# Side-chain replacements in a minibinder against a YbaB/EbfC family protein

The target was a YbaB/EbfC family nucleoid-associated protein from Mycolicibacterium.

Target sequence: MTGPRSSSWDDDEDQDDWNSPSAQDDSPSGQDDETGEPQEMLFTVTNPRGTVSVTALANGQPVHVELAPEVVDMPESQLSEEISVIAGLATQNARAGQHLLASALLQRLGHDRTSTLGFLERELGLPSPDAVLAHKAHVFATRYANDDWSA

Starting binder: KEEFFNDSVKELIEAALEFLRELMGPSEEELEEFEREFMEAVERKPKNEREAMTYVVIMFLEYLSKFN

Modelled complex:
């Protein structure tokens, strides 16, 4: 047994630390440096309503969906579509993370940023962080336009 | 031999191994195995420099994902 913190139970050791191994897994990774093994890098997107959060692994695979209680009032088809949209955004965020890591590697060799960007998008299908951010902003602006859209 | 198609791919493999060392802290045996696998991939699969670089980057990301 590695310790009382191997389960997801909160023992309040880092409760006030938002980016530790907590229920709010927005952390890019949990670290345990002594073993030299990297922790999982996780990428979470939450819809503007705060009712759906999807978390993806670094490879873009969604692994966790968290729903607020308010979703019980949603039609099932509407909820399913919402989850699919947010999961796609989480997947894109994870791929942007891979783009950053691969870009860091290639730039250590002196490759210019333009060539690196094109290579990663064309050969590896890795969207740039700017493209992912713009796509997310577009989805949020169009999908949730009626939530607080002024008259 | 020392070129594995050219200096750019060899340098990419060396940079990838160094980055893996920094991020994962692997043992020396693991690093030697990573290097062997990188070299095997670029010797036999790629048709040109760009494809070789693609394989190295893919393997680099794959190794990092296995520790996630």
């Amino acid at each position: 047994m590695t310790g009382p913190r191997s389960s997801s139970w909160d023992d309040d050791e880092d409760q006030d630390d938002w980016n530790s191994p907590s229920a709010q897994d927005d952390s890019p990774s949990g670290q345990d440096d002594e073993t030299g093994e990297p922790q999982e890098m996780l990428f979470t997107v939450t819809n503007p309503r705060g009712t759906v959060s999807v978390t993806a692994l670094a490879n873009g695979q969604p692994v966790h969906v968290e729903l607020a209680p308010e979703v019980v009032d949603m039609p099932e088809s509407q909820l399913s579509e919402e989850i699919s949209v947010i999961a796609g955004l989480a997947t894109q965020n994870a791929r942007a993370g891979q783009h950053l890591l691969a870009s860091a590697l290639l730039q250590r060799l002196g490759h210019d940023r333009t060539s690196t960007l094109g290579f990663l998008e064309r050969e590896l299908g890795l969207p740039s962080p700017d493209a992912v951010l713009a796509h997310k902003a577009h989805v949020f602006a169009t999908r949730y336009a009626n939530d607080d859209w002024s008259a | 031999k020392e070129e594995f198609f050219n200096d750019s791919v060899k340098e990419l493999i060396e940079a990838a191994l160094e980055f893996l060392r920094e991020l994962m802290g692997p043992s020396e045996e693991e690093l030697e195995e990573f290097e062997r696998e990188f070299m095997e991939a670029v010797e036999r699969k790629p048709k040109n420099e760009r494809e070789a670089m693609t394989y190295v980057v893919i393997m680099f990301l794959e190794y990092l994902s296995k520790f996630n």

All structures here were modeled rather than measured, so read every binding effect as a prediction.

## I to R at position 58

Binder I58, in helix 3, rested against target L124. The predicted effect on binding was favorable, and this variant became the working design. R58 kept that contact, probably through its hydrocarbon stem, though the unchanged packing did not explain the gain.

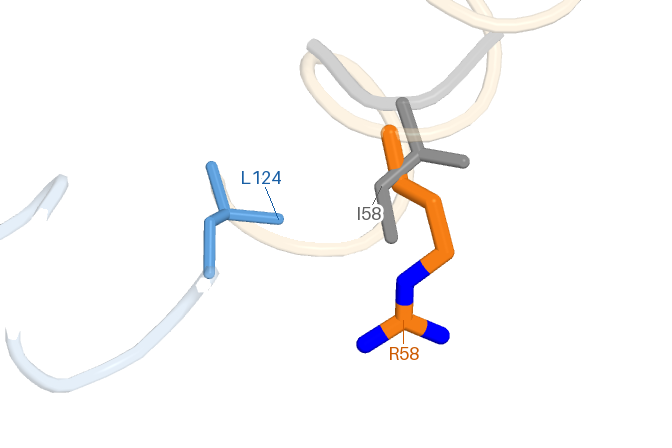
I to R at position 58 beside target L124, with the old side chain gray, the new one orange and target residues blue. These views use one predicted model apiece and draw its polar contacts as dashes; the text follows the consensus of the predictions, so the two can differ.

## A to I at position 15, F to L at position 19

In binder helix 1, A15 touched target L109, and F19 lay against target A104, L105 and R108. Next to the working design, the variant was predicted to bind more weakly. I15 added target L105 and R108, but L19 lost A104. Leucine may have lacked the reach, though neither replacement was tested alone.

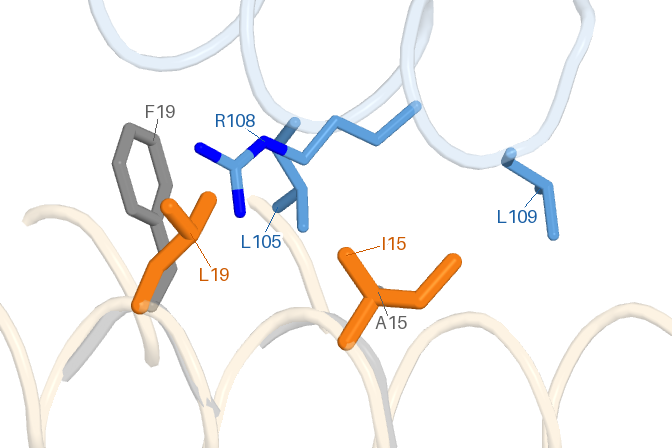
The replacements at positions 15 and 19 near target L105, R108 and L109, with the old binder overlaid on the new pose.

## R to Q at position 50

Binder R50, in helix 3, packed against target F119 and E123 and formed a salt bridge with the latter. All told, predicted binding was about the same, so R50 stayed. Neutral Q50 retained only F119, suggesting that the salt bridge contributed little.

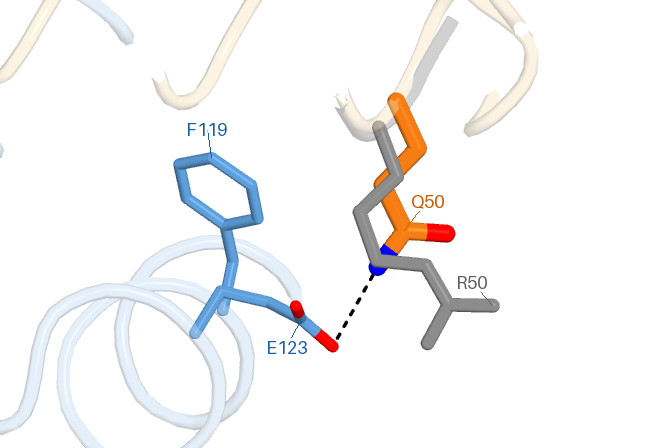
R to Q at position 50 near target F119 and E123, with the old binder overlaid on the new pose.

## A to H at position 16, F to H at position 19, L to M at position 23

Along binder helix 1, A16 touched target L105, F19 covered target A104, L105 and R108, and L23 grazed target L101. Grafting these onto the working design greatly loosened its predicted grip. No reliable complex emerged. Polar histidine rings plausibly suited this leucine-rich surface poorly.

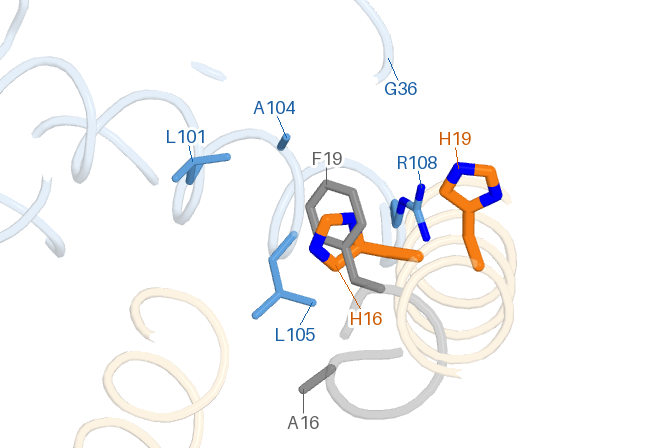
Histidines at positions 16 and 19 near target L101, A104, L105 and R108, overlaid on the earlier pose.

## R to M at position 50, V to Y at position 57, L to V at position 61

In binder helix 3, R50 met target F119 and E123, V57 met target L124, and L61 met target Q98 and A102. The computed verdict was a large loss, with no trustworthy placement of the binder. Tyrosine may have crowded the interface while the shorter valine left a gap.

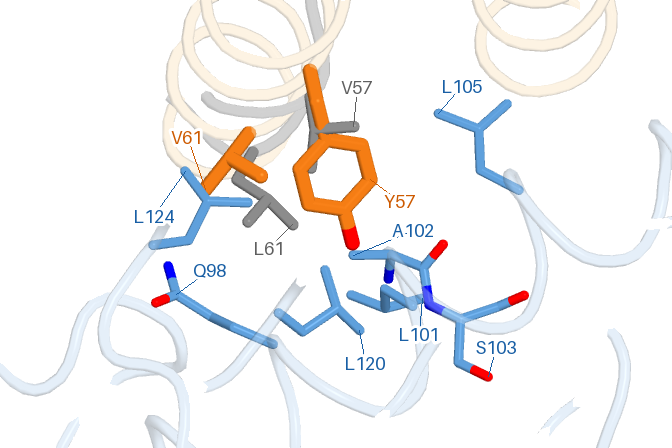
The replacements at positions 57 and 61 near target Q98, A102 and L124, overlaid on the earlier pose.

## L to E at position 12, F to L at position 19, R to L at position 58

Binder L12, in helix 1, sat against target L105 and L109. Binder F19 contacted target A104, L105 and R108, and binder R58 contacted target L124. Taking on these replacements cost a great deal of predicted binding and left the pose uncertain. Placing a charge against leucines was one likely penalty.

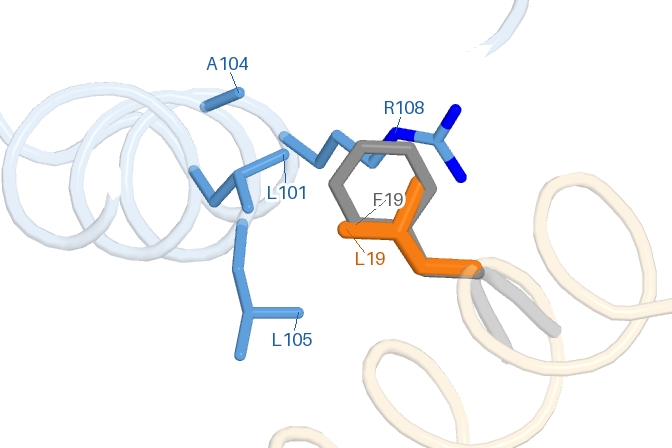
F to L at position 19 near target A104, L105 and R108, overlaid on the earlier pose.

## E to Q at position 11, F to I at position 19

Binder E11, in helix 1, only brushed target L109, while F19 spanned target A104, L105 and R108. The modeled effect was unfavorable. Q11 remained peripheral, and I19 kept only R108. Binder A15 also lost target L109, and binder M53 lost target F119. Isoleucine, branched near the backbone, probably covered the patch less well.

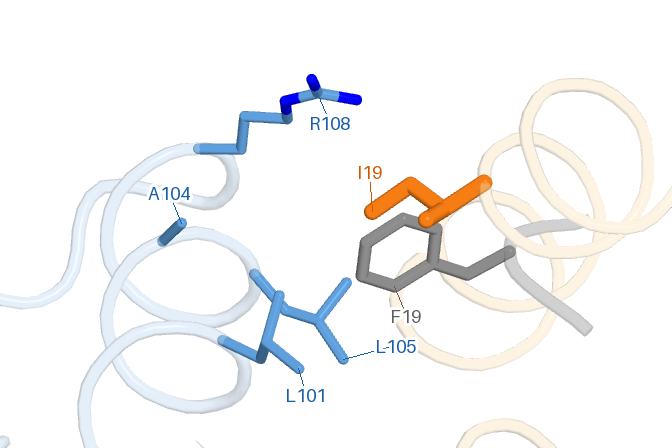
F to I at position 19 near target A104, L105 and R108.

## L to M at position 23, R to L at positions 50 and 58

Binder L23 skimmed target L101, binder R50 engaged target F119 and E123, and binder R58 leaned on target L124. Against the working design, the variant was expected to bind far more weakly, and it had no dependable pose. Losing both positive charges near acidic target E123 may have mattered, as may undoing the earlier gain at position 58.

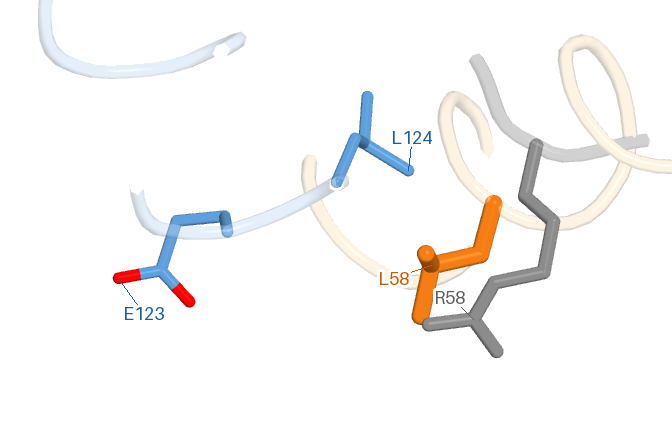
R to L at position 58 near target E123 and L124, overlaid on the earlier pose.

## F to A at position 19, F to S at position 60

Binder F19 packed against target A104, L105 and R108, and binder F60, in helix 3, against target L101 and L105. Altogether, predicted binding was much weaker, with no convincing complex. Removing both rings presumably stripped away much of the hydrophobic cover around target L105.

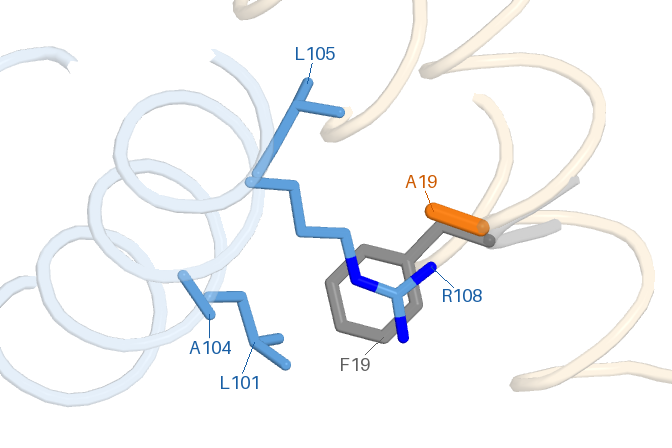
F to A at position 19 near target L101, A104, L105 and R108, overlaid on the earlier pose.

## F to M at position 19, N to Q at position 68

Binder F19 touched target A104, L105 and R108, while N68, in the terminal loop, scarcely reached target P38. Adding this pair improved the predicted grip, and both were carried forward. M19 preserved the ring's partners. Q68 hydrogen-bonded to the backbone of target M41 and packed against target L57, although binder A15 and M53 lost target L109 and F119, respectively. Methionine's flexible length and glutamine's extra reach could both have helped.

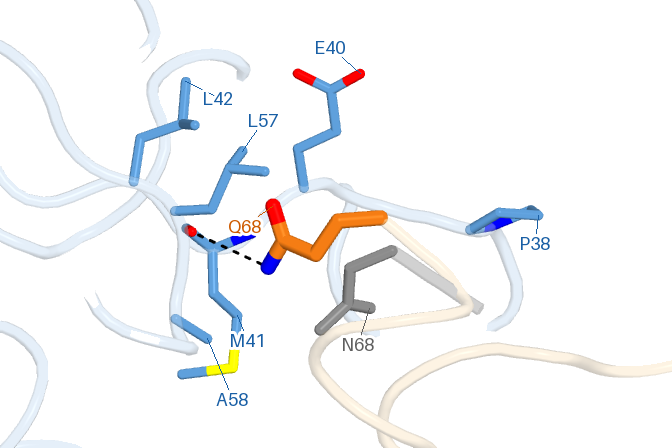
N to Q at position 68 near target P38, E40, M41 and L57.

## A to I at position 16

Binder A16 faced target L105. The prediction for this replacement was a large loss. I16 still touched L105, but the binder shifted, and its R58 lost a hydrogen bond that the working design made to the backbone of target E123. The larger side chain probably pushed the binder out of place.

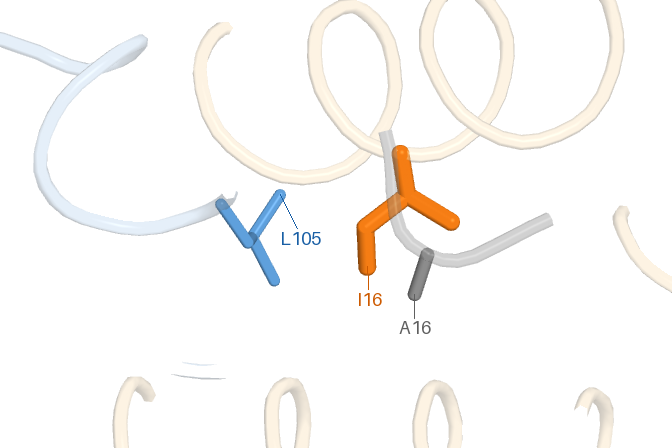
A to I at position 16 beside target L105.

## V to I at position 57, S to I at position 65

In binder helix 3, V57 contacted target L124, and S65 just grazed target N59. With these replacements, modeled binding improved, making this the working design. I57 reached target L106 and F119 as well as L124, I65 packed against target A58, N59 and Q98, and binder L61 picked up target L101. Either isoleucine, or both, likely filled spare space.

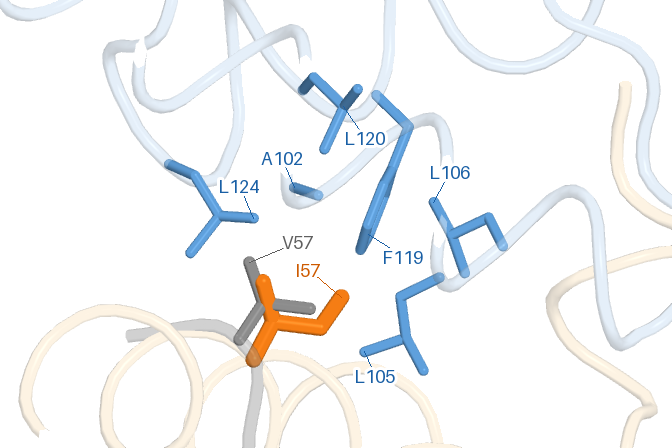
V to I at position 57 near target L106, F119 and L124.

## L to M at position 61

Binder L61 lay against target Q98 and L101. The predicted effect was unfavorable. M61 kept Q98 but lost L101, suggesting that leucine's forked tip fitted better than an unbranched chain.

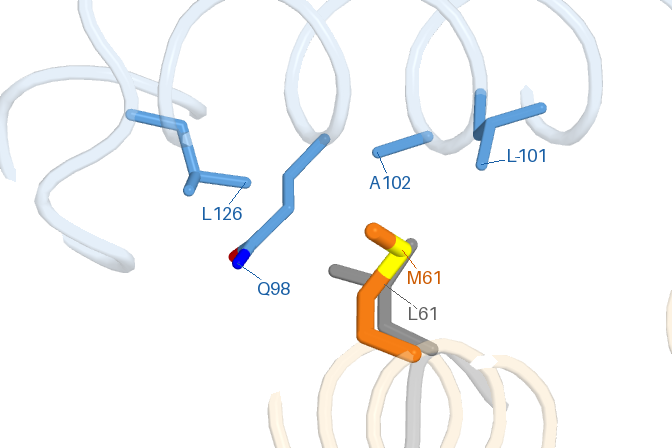
L to M at position 61 near target Q98, L101 and A102.

## L to G at position 12, E to P at position 18, M to L at position 19

In binder helix 1, L12 met target L105 and L109, E18 brushed target R108, and M19 met target A104, L105 and R108. Compared with the working design, computed binding was far weaker. G12 hardly touched its partners, P18 stayed marginal, and L19 lost target A104. Binder R50 gained target E123, but binder E22 lost its salt bridge to target R108, and binder I65 lost target Q98. Glycine and proline probably also destabilized the helix.

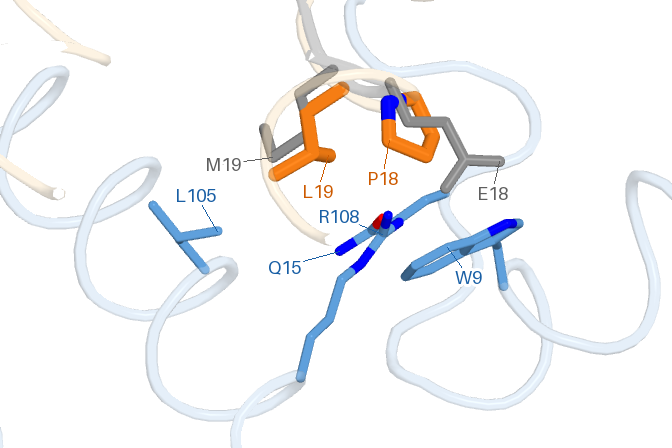
The replacements at positions 18 and 19 near target L105 and R108, with the old binder overlaid on the new pose.

## E to R at position 43, R to K at position 50

Binder E43, in helix 2, had no stable target contact, and R50 now rested on target F119. Overall, predicted binding barely differed, so neither replacement was kept. The pose shifted, R43 found no partner, and K50 contacted target F119 and formed a salt bridge with target E123. Again, that bridge seemed to add little.

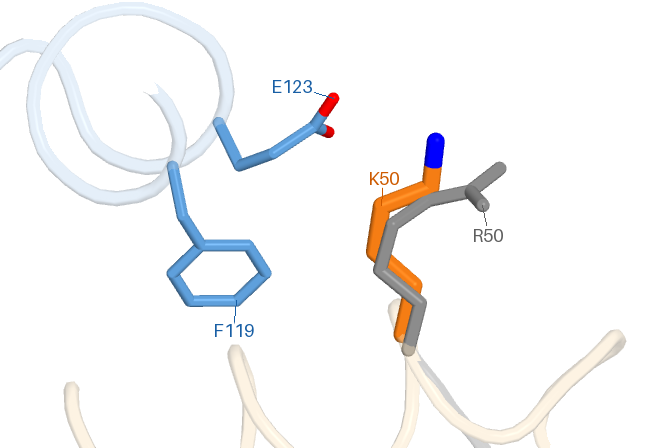
R to K at position 50 near target F119 and E123, with the old binder overlaid on the new pose.

## K to R at position 1, F to Y at position 4, L to D at position 12

Binder K1 and F4, in the opening loop, made no lasting target contact, while L12 touched target L105 and L109. Introducing the set loosened the predicted grip. R1 and Y4 remained unengaged, and D12 kept only L109, although binder M53 and I57 gained target L106 and A102, respectively. Short, charged aspartate was the likeliest cause.

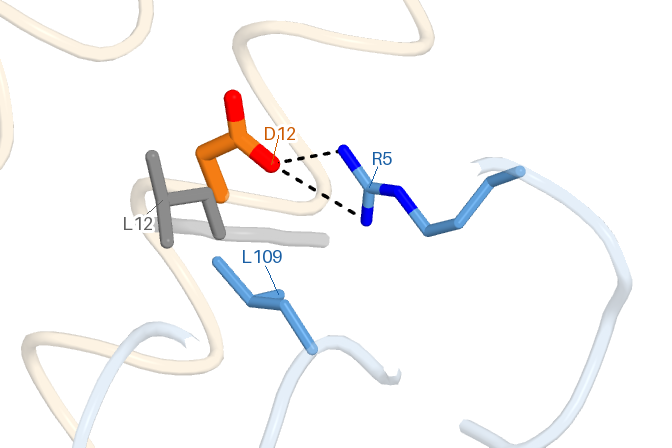
L to D at position 12 near target R5 and L109, with the old binder overlaid on the new pose.

## R to K at position 50

Binder R50 packed against target F119. The computed verdict was essentially no change, and arginine stayed. K50 touched target F119 and E123, so another long, positive side chain apparently served equally well.

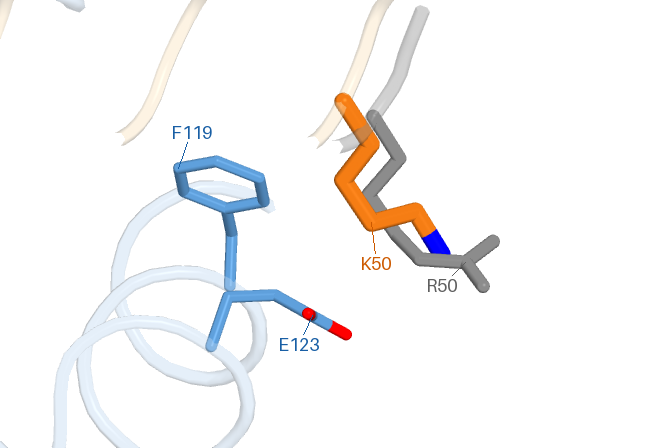
R to K at position 50 beside target F119 and E123.

## T to V at position 54, Y to I at position 55, F to L at position 67

Binder T54, in helix 3, touched target L124, while Y55 and F67 had no consistent target partner. Adopting these replacements improved predicted binding, and all were carried forward. V54 packed against target F119, E123 and L124, whereas I55 and L67 stayed unengaged. Binder A15 gained target R108, and binder I65 lost target Q98. Exchanging threonine's hydroxyl for a methyl plausibly suited this greasy patch, though no variant isolated it.

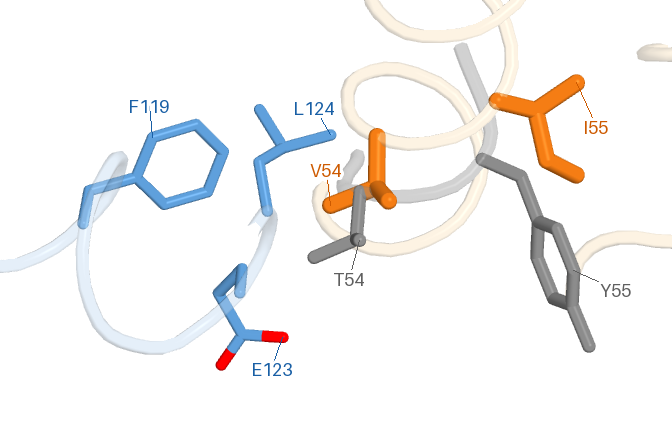
The replacements at positions 54 and 55, with target F119, E123 and L124.

## E to R at position 43

Binder E43 had no regular contact with the target. The predicted effect was negligible, and glutamate was retained. R43 also found no partner, which probably explained the indifference, though binder A15 lost target R108.

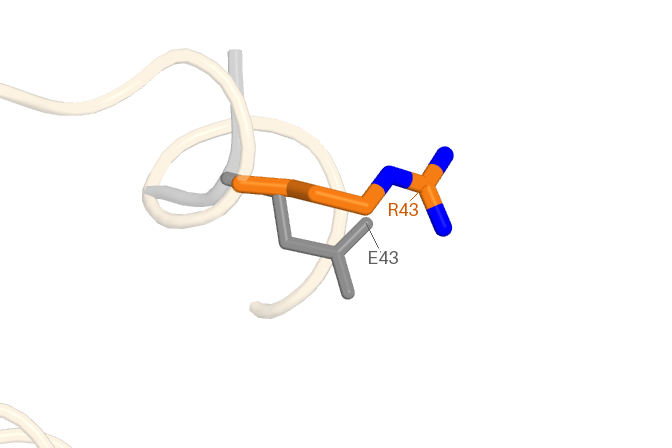
E to R at position 43, with no target residue close enough to draw.

## The final design and what the predictions favor

The best design carried M19, V54, I55, I57, R58, I65, L67 and Q68, and was predicted to bind far better than the start.

Final binder: KEEFFNDSVKELIEAALEMLRELMGPSEEELEEFEREFMEAVERKPKNEREAMVIVIRMFLEYLIKLQ

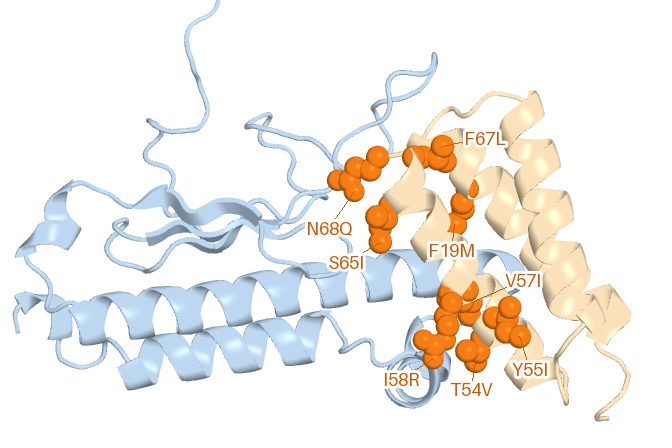
The final complex, with the target pale blue, the binder pale orange and side chains that differ from the start as orange spheres.

The predictions favor close hydrophobic packing along target L101 to L109 and around target F119 and L124. In binder helix 1, that means leucine at 12, small alanine at 16, and methionine or phenylalanine at 19, with E22 pairing with target R108. In helix 3, they favor V54, I57, F60, L61, L64 and I65, plus R58 lying against target L124 and hydrogen-bonding to the backbone of target E123. Binder Q68 adds a hydrogen bond to the backbone of target M41. Binder position 50 tolerates arginine, lysine or glutamine, and position 43 either charge.

The clearest things to avoid in the binder are extra bulk at 16 and methionine at 61. On weaker evidence from combined replacements, the predictions also disfavor acidic residues at 12, leucine or isoleucine at 19, tyrosine at 57, leucine at 58, small side chains at 19 and 60, and glycine or proline within helix 1.